The antibody fragment in this design covers a mixed surface on a conserved protein from Pyrobaculum aerophilum. Strands, a loop and a helix bring together a patch of aliphatic and aromatic side chains, with glutamates, arginines and a lysine nearby.

Target sequence: MELYFAFKKDPPKEWEGITGVKAVRADQLSSIEGKFVVVVGDRELAERLRVGYLSEEEAQEFLEFLKRKLAGQAQ

Starting antibody: VH: QITLKESGPTLVKPTQTLTLTCTFSGFSLEADMAGISWIRQPPGKALEWLASIMFWGAKRNNPSLKSRLTVTKDTSKNQVVLTMTNMDPVDTATYYCARSPVFRLLNNSFDVWGQGTLVTVSS VL: DIQMTQSPSSLSTSVGDRVTITCRASQGISSNLAWYQQKPGKAPKLLIYAADDLQSGVASRFSGSGSGTDFTFTISSLQPEDVATYFCQQTDSSPYTFGQGTKLEIK

Folding the sequences together gives this model.
Amino acid sequence: MELYFAFKKDPPKEWEGITGVKAVRADQLSSIEGKFVVVVGDRELAERLRVGYLSEEEAQEFLEFLKRKLAGQAQ
Amino acid sequence: QITLKESGPTLVKPTQTLTLTCTFSGFSLEADMAGISWIRQPPGKALEWLASIMFWGAKRNNPSLKSRLTVTKDTSKNQVVLTMTNMDPVDTATYYCARSPVFRLLNNSFDVWGQGTLVTVSS
Amino acid sequence: DIQMTQSPSSLSTSVGDRVTITCRASQGISSNLAWYQQKPGKAPKLLIYAADDLQSGVASRFSGSGSGTDFTFTISSLQPEDVATYFCQQTDSSPYTFGQGTKLEIK
Repeated sequence: MELYFAFKKDPPKEWEGITGVKAVRADQLSSIEGKFVVVVGDRELAERLRVGYLSEEEAQEFLEFLKRKLAGQAQ
Repeated sequence: QITLKESGPTLVKPTQTLTLTCTFSGFSLEADMAGISWIRQPPGKALEWLASIMFWGAKRNNPSLKSRLTVTKDTSKNQVVLTMTNMDPVDTATYYCARSPVFRLLNNSFDVWGQGTLVTVSS
Repeated sequence: DIQMTQSPSSLSTSVGDRVTITCRASQGISSNLAWYQQKPGKAPKLLIYAADDLQSGVASRFSGSGSGTDFTFTISSLQPEDVATYFCQQTDSSPYTFGQGTKLEIK
């Protein structure tokens, strides 16, 4: 199952090309069916979509985790 | 079967450091996208959240306890360790570890709990 | 910190009765509220999350409702095994705080 991080606005560029998560604008999701969707930085949007929430700080921490994991897999 | 179990000393003297270990089985922090949280309950009183550690290493501490708390994990051993410095008799409580799902509506809820361990702080 | 206030602090009712417990948050928490049952000498058990979603394996007589600051927990028909203390917890923001609990007894 694919993990999606949905932003109210364009996702920051540093999310491009990261394996393990797809960063998208929330309004560009045609459906949340069959996806793991987490809204970043917008609690009201997360509630309206009835999906999980992360603050921008928490999402940034997770991005750094993914970057380290990808670096380890290259070895 | 998902289980969590707290271990550590049951009697601590004032000013000493408490170290508690949560050993869990039946799930993986990373594969199940979860964290471990520590919660305590003084006798006859409300539950108090202490700290959480997420599968990616993020940590959260209750600010009312300032820098007294340290939480760490060892995913190879399925363990999370809580360290609490400068213990005082008011810290006497049952200490629980619990699973905290992340990325879901369950996030920041505690869906599976250990049995708890009573820690008494007295001179 | 978000304070959670439960009402009543205790109640005693009969088997088969409808039980209602309320929880009020000191500020808006959307639907980010959980309910727990704690029997004497035991750890809490999660019953309800996201204000109204029943946790897997929990009996259907338990339900929750509300959003914003005012929340309600209901047992539609009290059973003998429901004797326990019930807590609400806000899941909105750290520190994640609990209500003081409601002790439920059978007459």

Numbering runs sequentially along each chain, and binder residues are marked VH or VL. At the start, VH CDR-H3 lies against target Leu3, Phe5, Phe36, Val38 and Leu54, while CDR-H2 meets the helix bearing Phe62 and Phe65. VL faces target Arg43, Glu47 and Arg50.

Every structure and every effect on binding described here is calculated, not measured. Each step mutates the best design so far, called the reference, and is compared with it.

## Step 1: VL D92E

VL D92E, in CDR-L3, leaves predicted affinity about the same. The starting aspartate holds target Arg43 through a backbone hydrogen bond and a salt bridge. The longer glutamate keeps the backbone bond, loses the salt bridge and puts its negative charge near target Glu47. The starting design remains the reference.

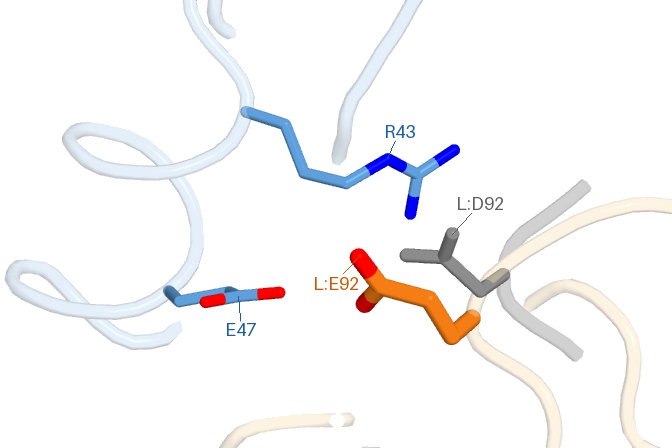
VL D92E beside target Arg43 and Glu47, with the old side chain in gray, the new one in orange and target residues in blue. Dashes in these pictures mark polar contacts in a single prediction; some don't hold up in repeat predictions, and the text doesn't count them.

## Step 2: VL D92A

VL D92A scores level with the reference. The backbone bond to target Arg43 survives, but the salt bridge goes, as does another between VL Asp52 and target Arg50. The charge at VL position 92 therefore seems to contribute little. The mutation is not kept.

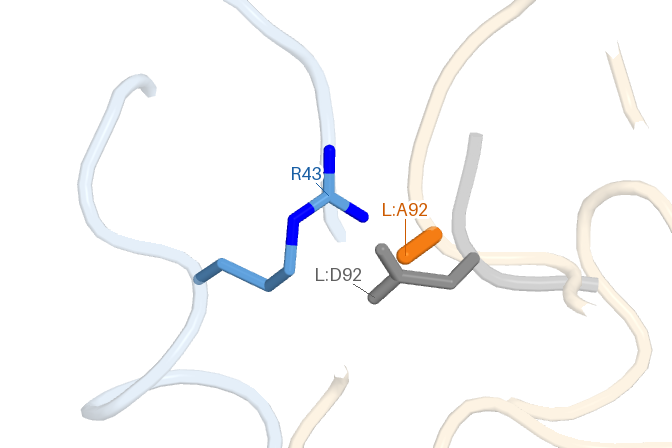
VL D92A with target Arg43.

## Step 3: VL D92Y

With VL D92Y, predicted affinity is higher. Tyrosine retains the backbone bond and replaces the salt bridge with packing against target Arg43. Arginine offers a flat guanidinium group and an aliphatic stem, so covering it may be worth more here than pairing with its charge. VL Tyr92 joins the reference.

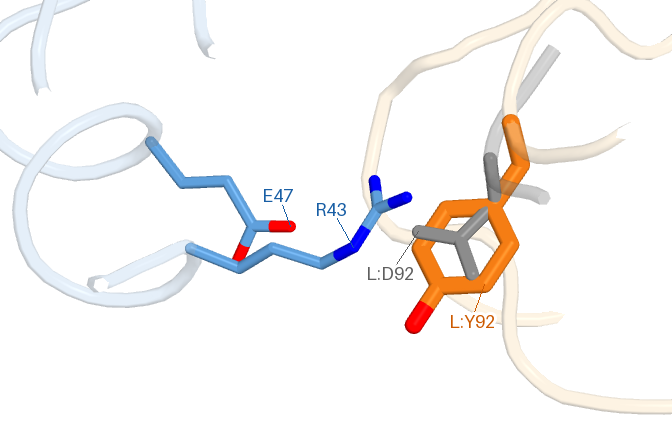
VL D92Y with target Arg43 and Glu47.

## Step 4: VH A58K/F103W

VH A58K/F103W scores far below the reference. In CDR-H2, Lys58 packs against target Glu61 and forms a salt bridge where alanine only grazes it. In CDR-H3, however, Phe103 nestles among target Leu3, Phe5, Phe36, Val38, Leu54 and Phe62, and tryptophan retains only Leu3 and Val38.

Elsewhere, VH Met33 gains target Leu3, but VH Phe55 loses Phe65 and VH Leu105 loses Val51. The larger ring probably fits poorly and unsettles its neighbors, although the mutations are not tested separately. Both are dropped.

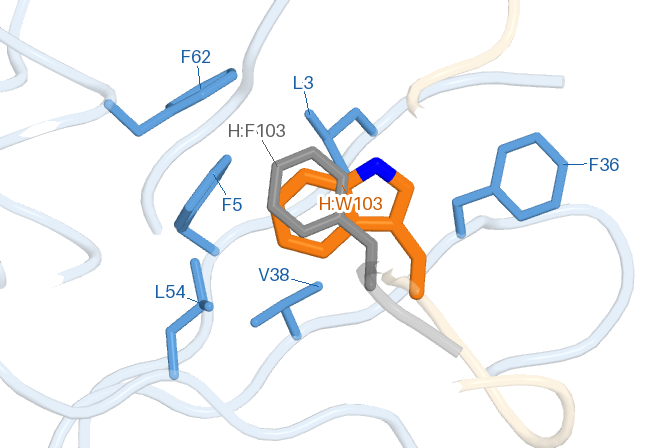
VH F103W among target Leu3, Phe5, Phe36, Val38, Leu54 and Phe62.

## Step 5: VL A50D

VL A50D is strongly disfavored by the calculation. This CDR-L2 alanine makes only glancing contact with target Arg50, whereas aspartate forms a salt bridge, so the contacts alone do not explain the loss. VL Asp52 and Asp53 already pair with that arginine, and another carboxylate may bring repulsion or be costly to strip of water. Alanine stays.

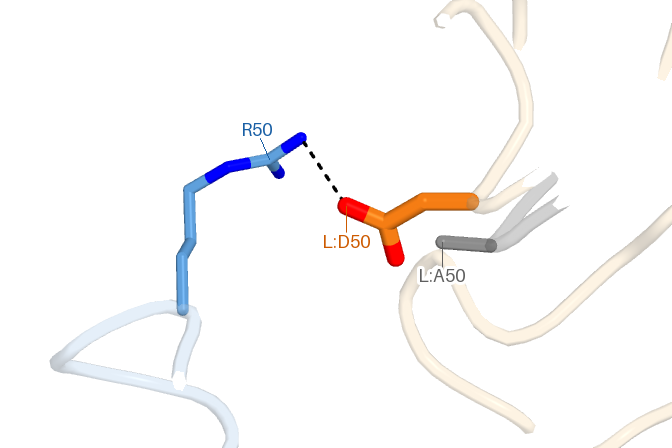
VL D50 replacing alanine in the A50D mutation, beside target Arg50.

## Step 6: VL N32S

VL N32S makes no appreciable difference in silico. The CDR-L1 asparagine only brushes target Glu47, and the shorter serine has no lasting contact with the target. There appears to be little to lose, and the reference is unchanged.

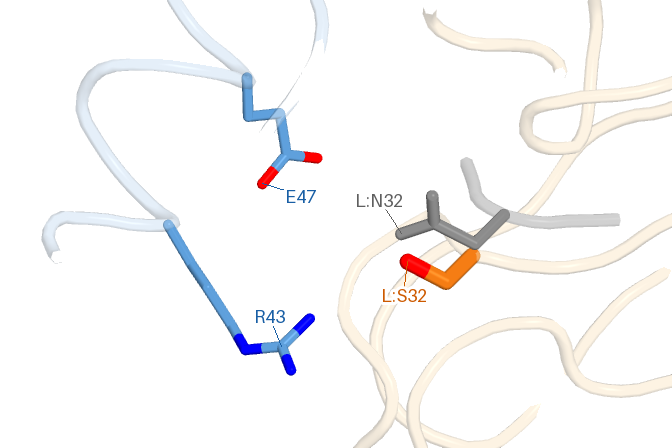
VL N32S with target Arg43 and Glu47.

## Step 7: VH L105R

VH L105R outperforms the reference in silico. Like leucine, this CDR-H3 arginine rests against target Arg50 and Val51, though it brings a positive charge close to Arg50. Meanwhile, the hydrogen bond to target Glu47 passes from VL Ser30 to VL Ser31. Arginine's long stem plausibly stands in for leucine, but the contacts give no clear reason for the gain. The mutation is carried forward.

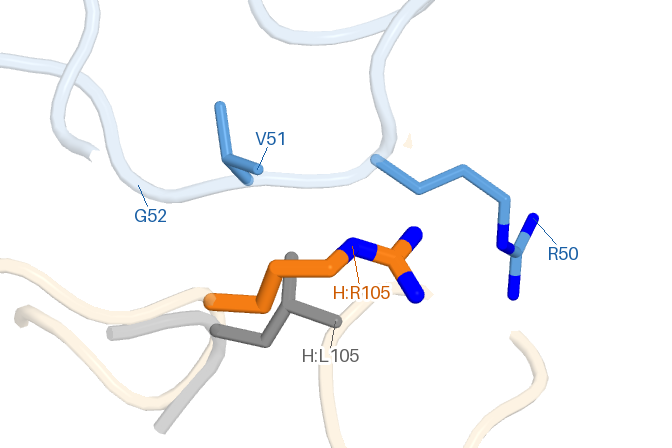
VH L105R with target Arg50, Val51 and Gly52.

## Step 8: VH F103I/VL Y92W

Predicted affinity is much lower for VH F103I/VL Y92W. Isoleucine still reaches target Val38 and Leu54 but gives up Leu3, Phe5 and Phe62. VL Trp92 preserves tyrosine's backbone bond and packing with target Arg43, and VL Ser30 regains its hydrogen bond to Glu47.

The thinner packing at VH position 103 is the likelier cause, since a short branched side chain cannot span what a phenyl ring does. The paired change leaves that unproven, and neither mutation is kept.

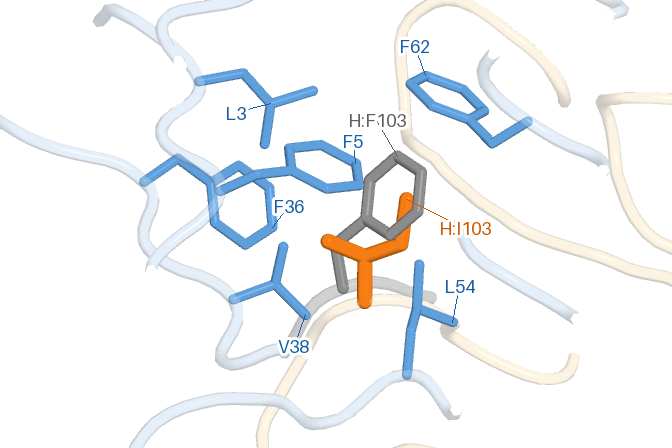
VH F103I among target Leu3, Phe5, Phe36, Val38, Leu54 and Phe62.

## Step 9: VH R104T/N107K

The calculation favors VH R104T/N107K, both in CDR-H3. Threonine lies against target Phe36, as arginine does. Lysine keeps asparagine's hydrogen bond to the backbone of target Tyr53 and adds a salt bridge to Glu58. VH Trp56 also gains a hydrogen bond to target Glu61.

Lysine's reach and charge offer a plausible explanation, but either mutation could contribute. The pair enters the reference together.

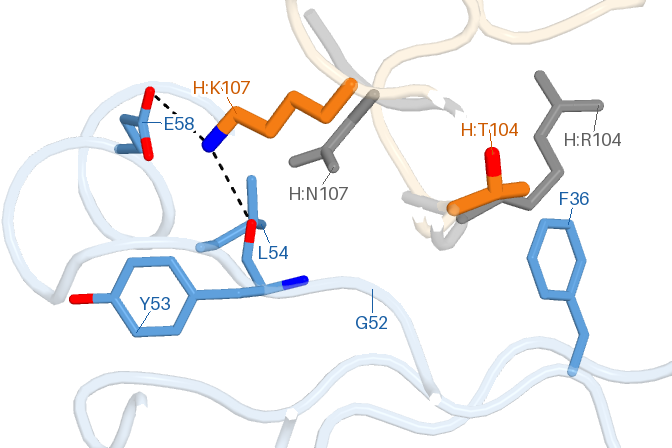
VH R104T/N107K with target Phe36, Gly52, Tyr53, Leu54 and Glu58.

## Step 10: VL S30T

VL S30T scores about the same as the reference. Serine at this CDR-L1 position now scarcely meets target Glu47, while threonine both packs against it and donates a hydrogen bond. That bond may simply replace one to water, for little net gain. Serine is retained.

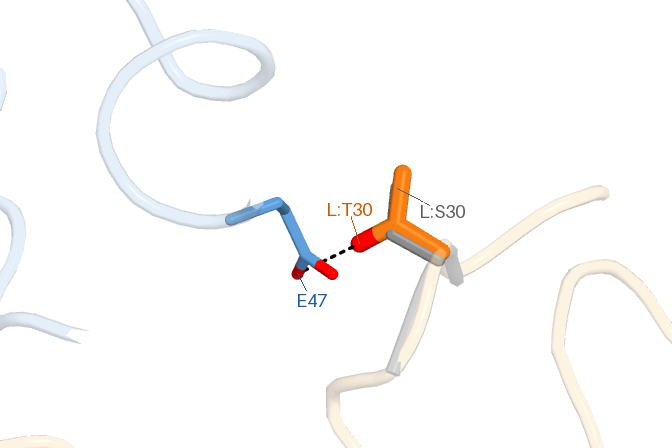
VL S30T with target Glu47.

## Step 11: VH M33L/W56Y

Predicted affinity holds steady with VH M33L/W56Y. In CDR-H1, leucine takes over methionine's contact with target Phe36. In CDR-H2, tyrosine covers target Glu61, Phe62 and Phe65 as tryptophan does, without the hydrogen bond to Glu61, and VH Ala58 settles against that glutamate. These conservative swaps seem to preserve the useful packing, but are not adopted.

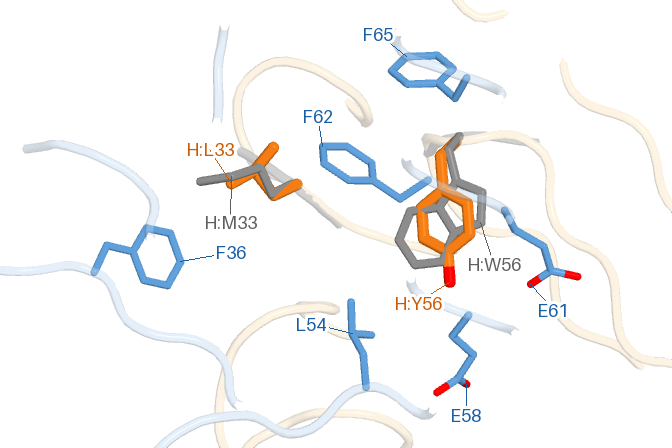
VH M33L/W56Y with target Phe36, Leu54, Glu58, Glu61, Phe62 and Phe65.

## Step 12: VH W56Y

On its own, VH W56Y is also neutral in the calculation. Again the ring keeps its packing, the hydrogen bond to target Glu61 disappears, and VH Ala58 gains contact there. The bond to target Glu47 shifts from VL Ser31 to VL Ser30. Either aromatic ring appears to suit this helix, and the reference keeps tryptophan.

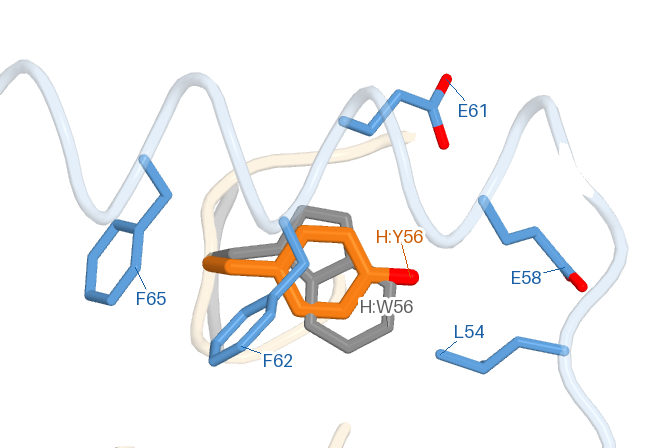
VH W56Y with target Leu54, Glu58, Glu61, Phe62 and Phe65.

## Step 13: VH E30D

VH E30D performs on a par with the reference in silico. The CDR-H1 glutamate forms a salt bridge with target Lys69, which the shorter aspartate loses, leaving only a faint contact with Phe65. That ion pair is probably worth little. Glutamate stays.

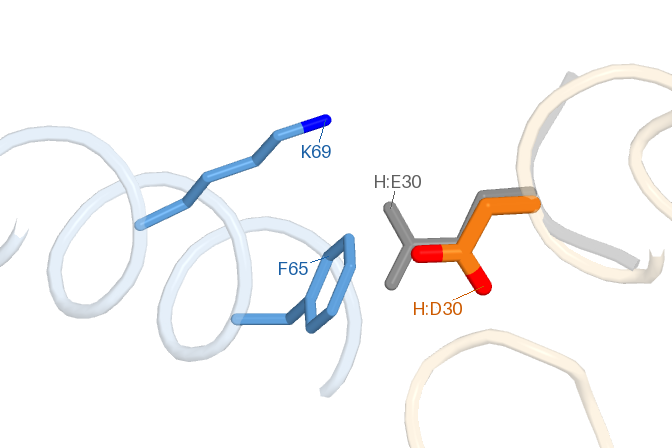
VH E30D with target Phe65 and Lys69.

## Step 14: VL S31G

For VL S31G, predicted affinity is essentially unchanged. This CDR-L1 serine bonds to target Glu47 through both its backbone and its hydroxyl. Glycine keeps only the backbone bond, suggesting that the hydroxyl is dispensable. The reference stands.

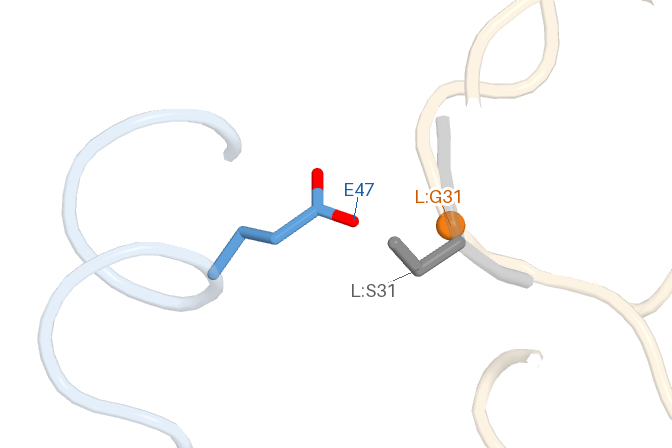
VL S31G with target Glu47.

## Step 15: VL S31K/Y92Q

VL S31K/Y92Q is neither favored nor disfavored by the calculation. Lysine trades serine's hydrogen bonds for packing and a salt bridge with target Glu47, but sits near the like charge of Arg50. VH Arg105 also gains a salt bridge to Glu47. Glutamine keeps tyrosine's backbone bond and packing with target Arg43.

A ring may not be essential at VL position 92, or the two mutations may offset each other. Neither is carried forward.

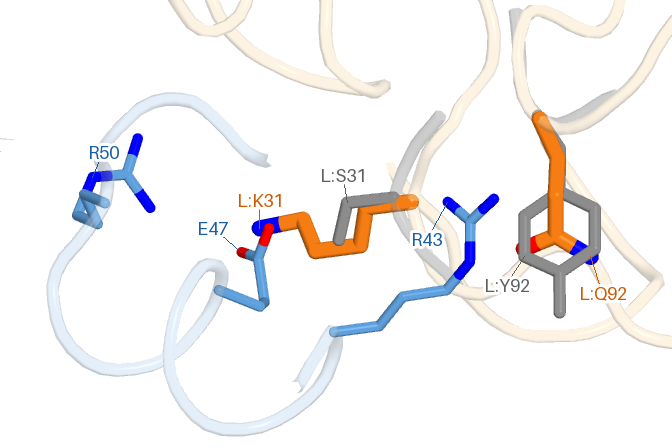
VL S31K/Y92Q with target Arg43, Glu47 and Arg50.

## What the target wants

The best design is the reference from step 9, which carries VH R104T/L105R/N107K and VL D92Y. Its predicted affinity is far higher than that of the start, and its interface is modelled with confidence.

Final antibody: VH: QITLKESGPTLVKPTQTLTLTCTFSGFSLEADMAGISWIRQPPGKALEWLASIMFWGAKRNNPSLKSRLTVTKDTSKNQVVLTMTNMDPVDTATYYCARSPVFTRLKNSFDVWGQGTLVTVSS VL: DIQMTQSPSSLSTSVGDRVTITCRASQGISSNLAWYQQKPGKAPKLLIYAADDLQSGVASRFSGSGSGTDFTFTISSLQPEDVATYFCQQTYSSPYTFGQGTKLEIK

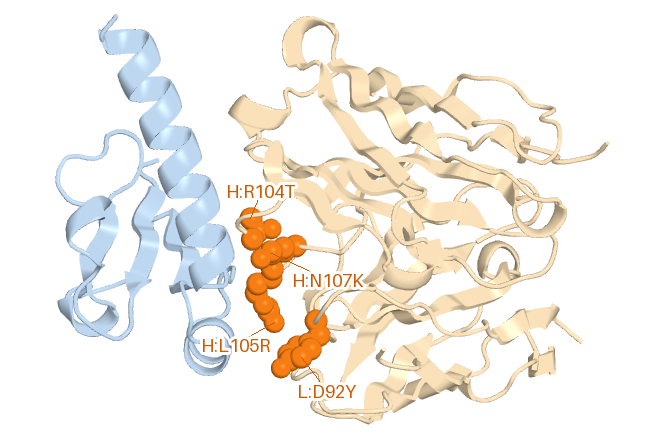
The whole final complex, with the target in pale blue, the binder in pale orange and side chains that differ from the start as orange spheres.

The predictions favor a binder built around phenylalanine at VH position 103, set among target Leu3, Phe5, Phe36, Val38, Leu54 and Phe62. Beside it, VH Phe55 and either tryptophan or tyrosine at VH position 56 cover the aromatic face of the target helix. Along CDR-H3, the preferred combination is Thr104 against target Phe36, Arg105 over Arg50 and Val51, and Lys107 linking the Tyr53 backbone with Glu58.

On VL, the calculation prefers a side chain at position 92 that packs against target Arg43, with tyrosine the best supported. VL positions 30 to 32 and VH position 30 tolerate the small changes tried.

The predictions argue against an aspartate at VL position 50, next to the acids that already engage target Arg50. They also caution against tryptophan or isoleucine at VH position 103, though each is seen only alongside another mutation. Overall, they favor preserving the hydrophobic fit, and an extra salt bridge or hydrogen bond is no assurance of higher predicted affinity.